Biochemist: The target is a DUF2969 domain-containing protein from an unclassified Ligilactobacillus: MARKEKNIEIVANEKMDHGTLLTEYVVGKDVIGRVLPVDGAFQAELPDGRQFKLPSEDEAVNALIREYHLHN

The starting nanobody, numbered sequentially along its chain, is: QVQLQESGGGLVQPGGSLRLSCAASGDTSSIFMMGWYRQSPGKQRELVATIVSEGYIIHVYSVKGRFTISRENAKNAWYLQMNSLKPEDTGVYYCHALLDDGAHSWGQGTQVTVSS

Modelled complex:
Amino acid sequence: MARKEKNIEIVANEKMDHGTLLTEYVVGKDVIGRVLPVDGAFQAELPDGRQFKLPSEDEAVNALIREYHLHN
Amino acid sequence: QVQLQESGGGLVQPGGSLRLSCAASGDTSSIFMMGWYRQSPGKQRELVATIVSEGYIIHVYSVKGRFTISRENAKNAWYLQMNSLKPEDTGVYYCHALLDDGAHSWGQGTQVTVSS
Repeated sequence: MARKEKNIEIVANEKMDHGTLLTEYVVGKDVIGRVLPVDGAFQAELPDGRQFKLPSEDEAVNALIREYHLHN
Repeated sequence: QVQLQESGGGLVQPGGSLRLSCAASGDTSSIFMMGWYRQSPGKQRELVATIVSEGYIIHVYSVKGRFTISRENAKNAWYLQMNSLKPEDTGVYYCHALLDDGAHSWGQGTQVTVSS
């Protein structure tokens, strides 16, 4: 059976958490991570508590997607 | 060294539809993320939707179910189908590419106006 190419939809949802604007990334009902500004950069936060700081929002989002892809 | 060219903006009534197109030229094999941002009056540029090369699509919540991003592999092009447009969707829409070396490329912007 040939594999079909499919796209996985991620919904980016802006939220305020204790005065900080952040973006929560969701696949279905599962949060795959959050991205927030930190000191002129962007911090990617995984659901398991790991954190990565990257120079741009796109790179932080990519870190979340890479981790999700590796485990799904 | 990727150049992006948008088309398809315009004036539309609330509830209407538009389709934006982005054509990429240059070193298009280096494009890792391809998408659309918008800038509304008085606000900063914000993500609308993007496609990642591993088959992931991101839509912001405010456009989920109304906007659909897609790509045409043969033409190095991607599209934003915008349905059920609202006045809040008014703004300048930019296509965007993130390259695998970390460089960004932006189109010139196309105006979308949703007003009766």

Where does it sit?

Structural biologist: Binder residues 55–61, in CDR2 and the adjoining framework, form backbone hydrogen bonds with the target's strand at I8, I10 and A12. Binder side chains also meet the target's helical surface from D58 to H69. All structures and binding outcomes here are computed, from predicted complexes and their interface scores, rather than measured.

Biochemist: Binder E54, in CDR2, grazes target H69. What does E54→S do?

Structural biologist: It is far inferior to the start by the score, and no reliable pose emerges. Losing so light a contact hardly explains that.

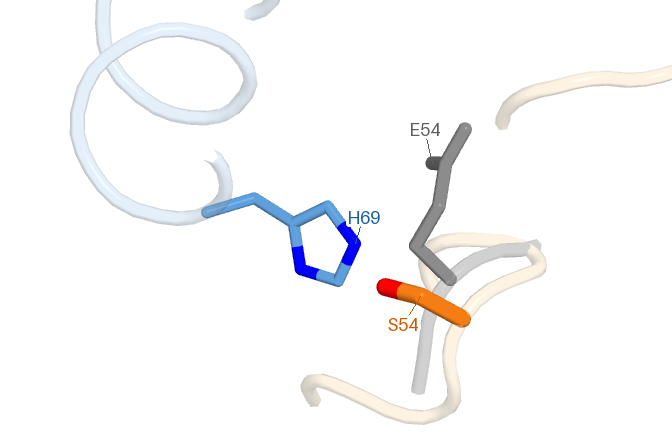
E54→S near target H69, with the old side chain gray, the new one orange and target residues blue. Here and below, any dashes link polar atoms that lie close in one sampled model; the text goes by what most predictions agree on, which may be fewer bonds.

Biochemist: In CDR3, H104 rests against target D58. And H104→Q?

Structural biologist: Inferior by the score, so the start stays. Glutamine hydrogen-bonds to target N62, while binder Y61 loses target N13. The new bond may not repay the lost packing.

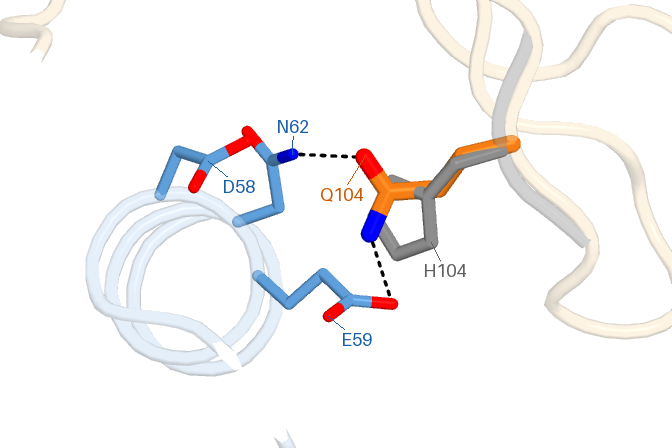
H104→Q with target D58, E59 and N62, the old binder overlaid on the new pose.

Biochemist: CDR1's F32 packs against target N62. What about F32→E?

Structural biologist: This mutant is superior by the score and becomes the best design so far. Glutamate hydrogen-bonds to N62, probably suiting that polar amide better than a ring does. Binder M33, H96 and L98 gain packing on target N62, D58 and E59, respectively, though binder Y61 loses target N13 and binder K64 loses its salt bridge to target E9.

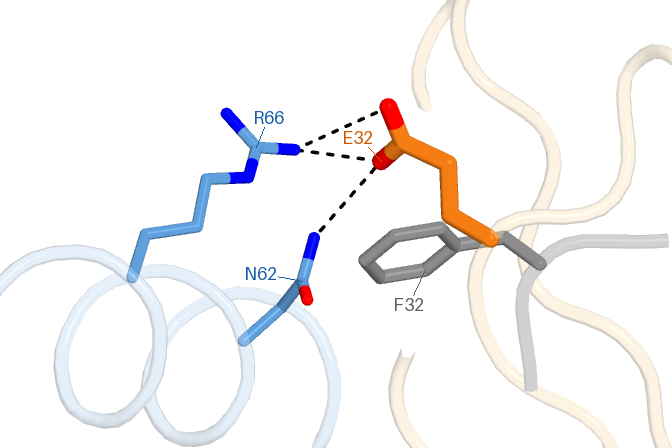
F32→E beside target N62 and R66.

Biochemist: With E32 carried forward, consider Y56→N. This CDR2 tyrosine contacts target I8, I10, I65 and Y68 and hydrogen-bonds to H69.

Structural biologist: By the score it falls far below the best design so far, with no dependable pose. Asparagine is probably too short and polar to cover that largely hydrophobic patch.

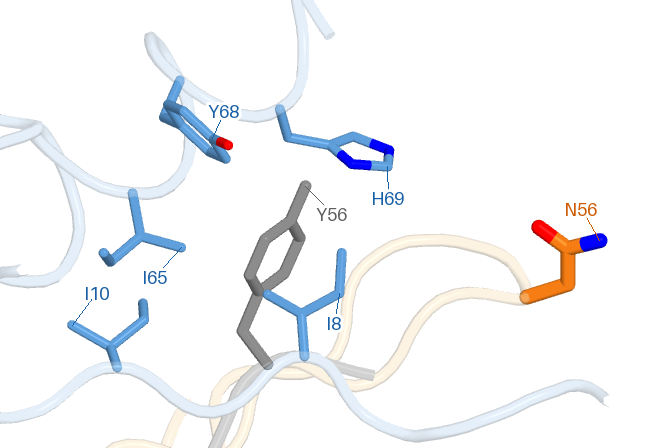
Y56→N overlaid on the earlier pose, with target I8, I10, I65, Y68 and H69.

Biochemist: Binder E54 now packs against target H69. How does E54→Y fare?

Structural biologist: About level by the score, so glutamate stays. Tyrosine also packs on H69. Given serine's result, reach may matter more here than charge.

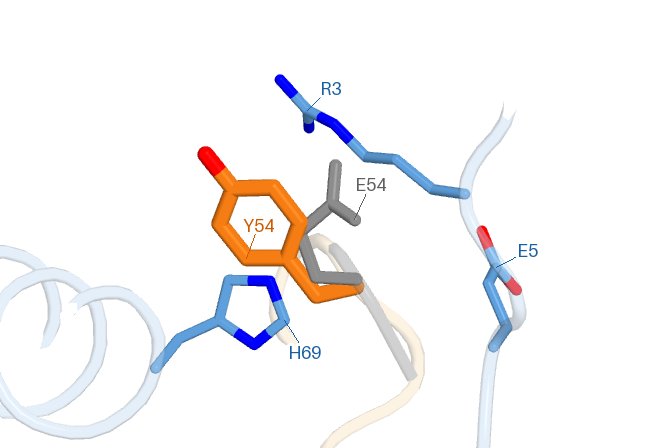
E54→Y with target R3, E5 and H69.

Biochemist: I58, in CDR2, lies against target I10 and Y25. What happens with I58→L?

Structural biologist: The score rates it far inferior. Leucine touches the same residues, so the contacts don't explain it. Isoleucine's branching near the backbone may better suit the strand conformation.

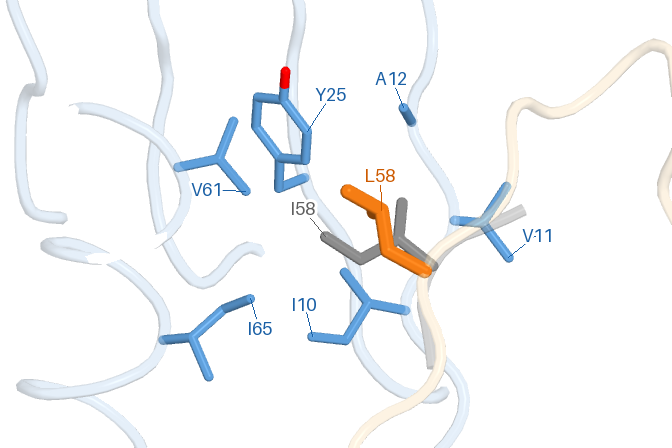
I58→L among target I10, Y25, V61 and I65.

Biochemist: Its neighbor I57 packs on target N7 and pairs its backbone with I8 and I10. And I57→D?

Structural biologist: Far inferior by the score, without a credible pose. Aspartate favors strands much less than isoleucine does, which could unsettle the pairing.

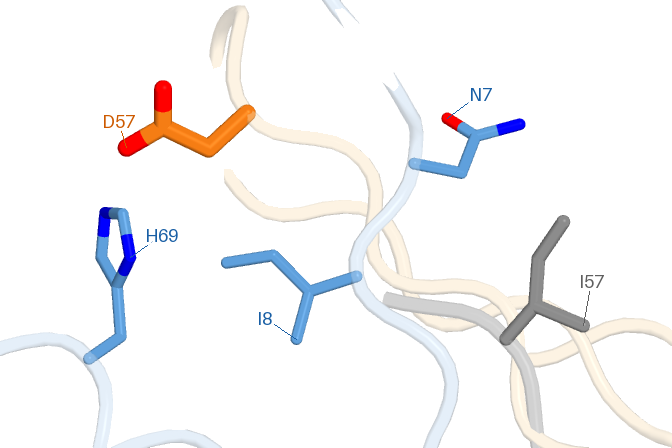
I57→D overlaid on the earlier pose, with target N7, I8 and H69.

Biochemist: In the best design so far, H104 hydrogen-bonds to target S56 and D58. What about H104→F?

Structural biologist: The score is essentially unchanged, and histidine stays. Phenylalanine only brushes S56, while framework Y37 regains a hydrogen bond to target D58, possibly offsetting the loss.

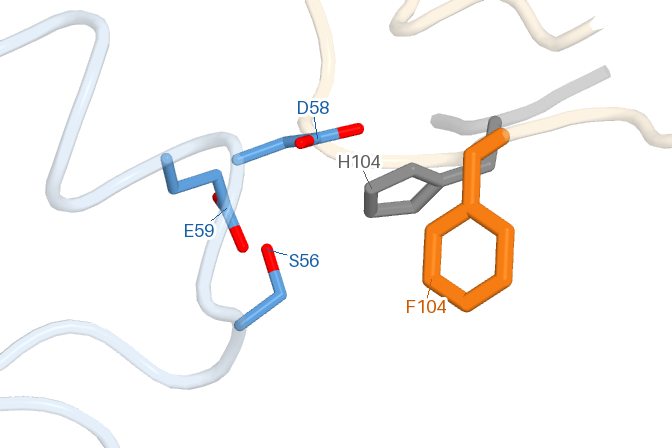
H104→F near target S56, D58 and E59.

Biochemist: Y56→F removes the hydroxyl from the ring that spans the target's hydrophobic patch and bonds to H69. The result?

Structural biologist: A far inferior mutant by the score. The ring keeps its packing partners, but the H69 bond disappears, suggesting that the hydroxyl helps position the binder. Binder E32 and M33 also lose target N62, and E54 loses H69, despite Y37 and H104 making new contacts with target D58.

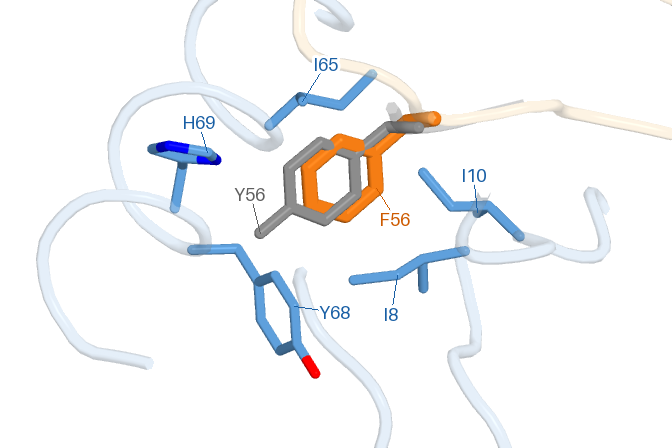
Y56→F with target I8, I10, I65, Y68 and H69.

Biochemist: What does I57→P do, where isoleucine touches target N7 and pairs with the target's strand?

Structural biologist: It scores as far inferior, and the pose is uncertain. Proline has no backbone NH to donate and distorts strands, so it too probably disrupts the pairing.

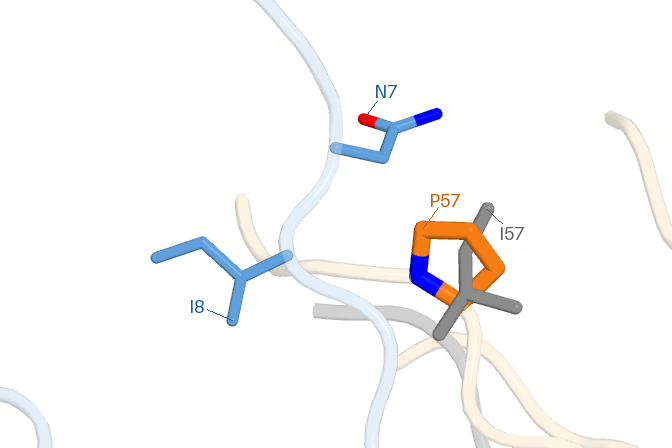
I57→P overlaid on the earlier pose, beside target N7 and I8.

Biochemist: And Y56→M, replacing the tyrosine that bridges the target's strand and helix?

Structural biologist: No trustworthy pose appears, and by the score it is far inferior. Methionine is hydrophobic but lacks both ring and hydroxyl, so greasiness alone seems insufficient.

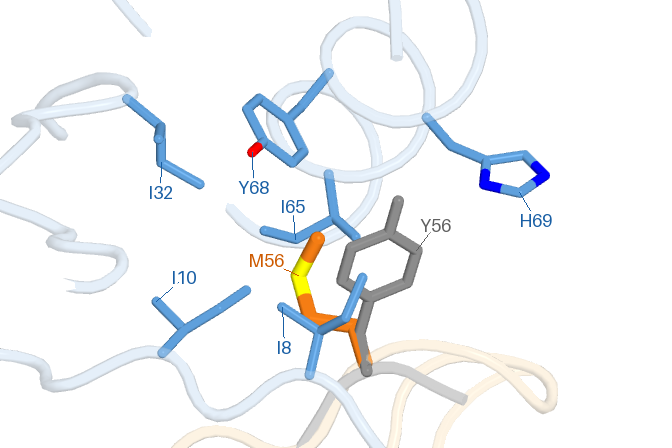
Y56→M overlaid on the earlier pose, with target I8, I10, I65, Y68 and H69.

Biochemist: CDR3's L98 packs against target D58, E59 and N62. How about L98→E?

Structural biologist: That one is inferior by the score. Glutamate still touches D58, but the like charges probably repel. Binder E32, E54 and H96 lose contacts, although I57 and Y61 gain some along the target's strand.

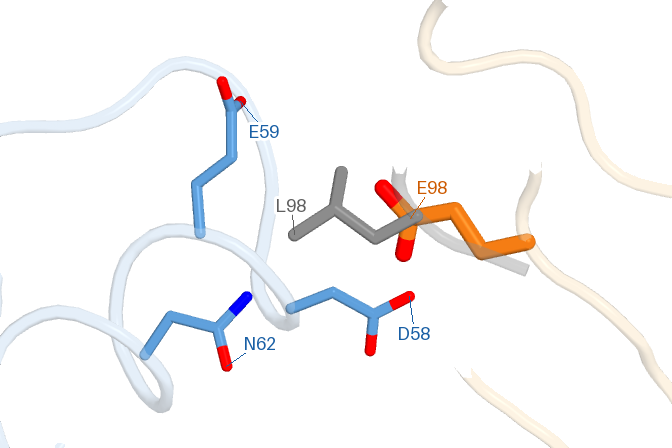
L98→E facing target D58, E59 and N62.

Biochemist: What about Y56→D, where tyrosine covers the target's isoleucines and Y68 and bonds to H69?

Structural biologist: By the score, far inferior, with no convincing pose. Aspartate would put a short, charged group against nonpolar surface, which is probably costly.

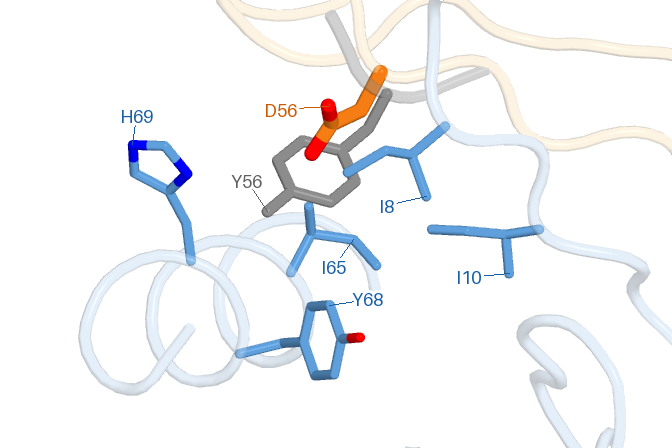
Y56→D overlaid on the earlier pose, with target I8, I10, I65, Y68 and H69.

Biochemist: And I58→R, at the binder's contact with target I10 and Y25?

Structural biologist: The score marks it far inferior, and no reliable pose is found. A long, charged side chain is unlikely to fit where even leucine fares poorly.

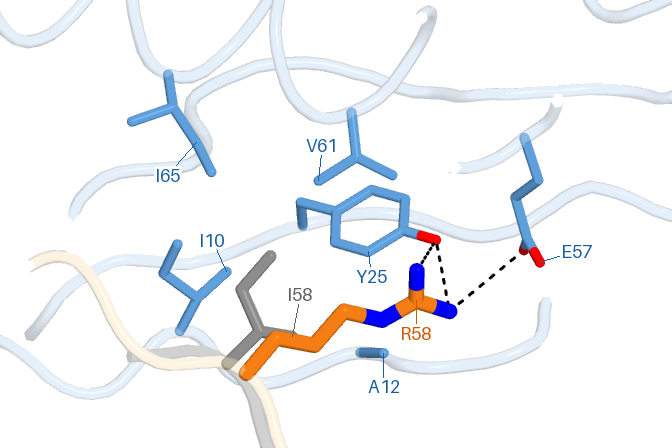
I58→R among target I10, Y25, V61 and I65.

Biochemist: Y56→G removes the side chain touching target I8, I10, I65, Y68 and H69. What follows?

Structural biologist: The mutant is far inferior by the score and has no settled pose. Glycine offers neither packing nor a hydroxyl, and may loosen the binder's backbone too.

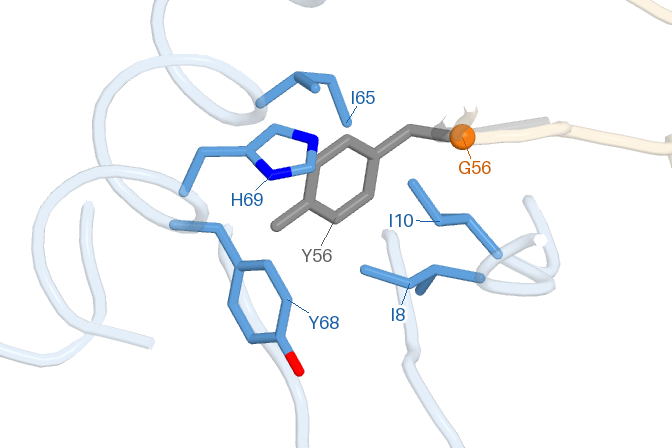
Y56→G with target I8, I10, I65, Y68 and H69.

Biochemist: What about H104→Q with E32 present, where histidine bonds to target S56 and D58?

Structural biologist: Here it is superior by the score and is kept. Glutamine only skims S56 and D58, binder Y37 regains its bond to D58, and binder H59 loses its bond to target E9. The contacts don't explain the gain, since phenylalanine also restores the Y37 bond. This same mutation is inferior with F32, so its effect appears to depend on position 32.

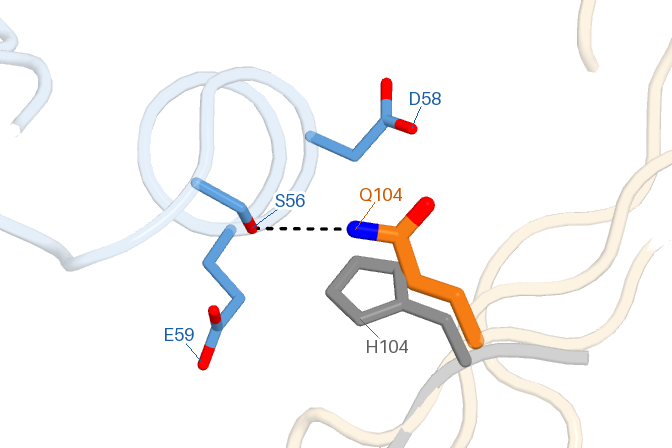
H104→Q near target S56, D58 and E59.

Biochemist: Which design is best overall?

Structural biologist: F32→E/H104→Q, far superior to the start by the score, with a confidently predicted interface: QVQLQESGGGLVQPGGSLRLSCAASGDTSSIEMMGWYRQSPGKQRELVATIVSEGYIIHVYSVKGRFTISRENAKNAWYLQMNSLKPEDTGVYYCHALLDDGAQSWGQGTQVTVSS

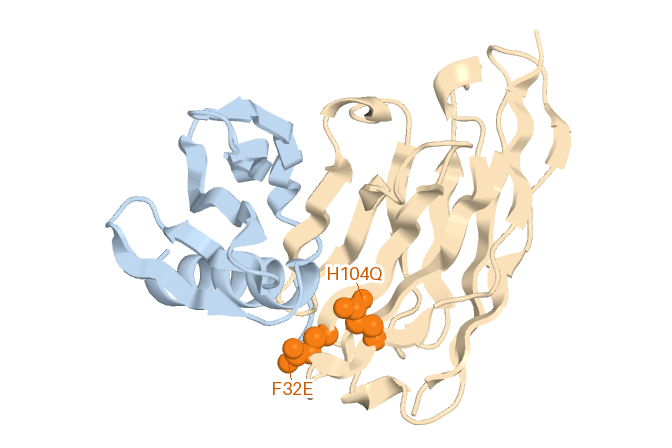
The final complex, with the target pale blue, the binder pale orange and the mutated side chains as orange spheres.

Biochemist: So what does this target want?

Structural biologist: The predictions favor a binder strand paired with target I8, I10 and A12, with isoleucine at binder positions 57 and 58. At 56 they favor tyrosine, its ring on the hydrophobic patch and its hydroxyl bonded to target H69. Binder position 54 accepts glutamate or tyrosine, both long enough to pack on H69.

On the polar part of the helix, they favor binder E32 bonding to target N62, uncharged L98 against the target's acidic D58 and E59, and Q104 once E32 is present.

They disfavor serine at binder position 54, every tested replacement at 56, aspartate or proline at 57, leucine or arginine at 58, and a negative charge at 98.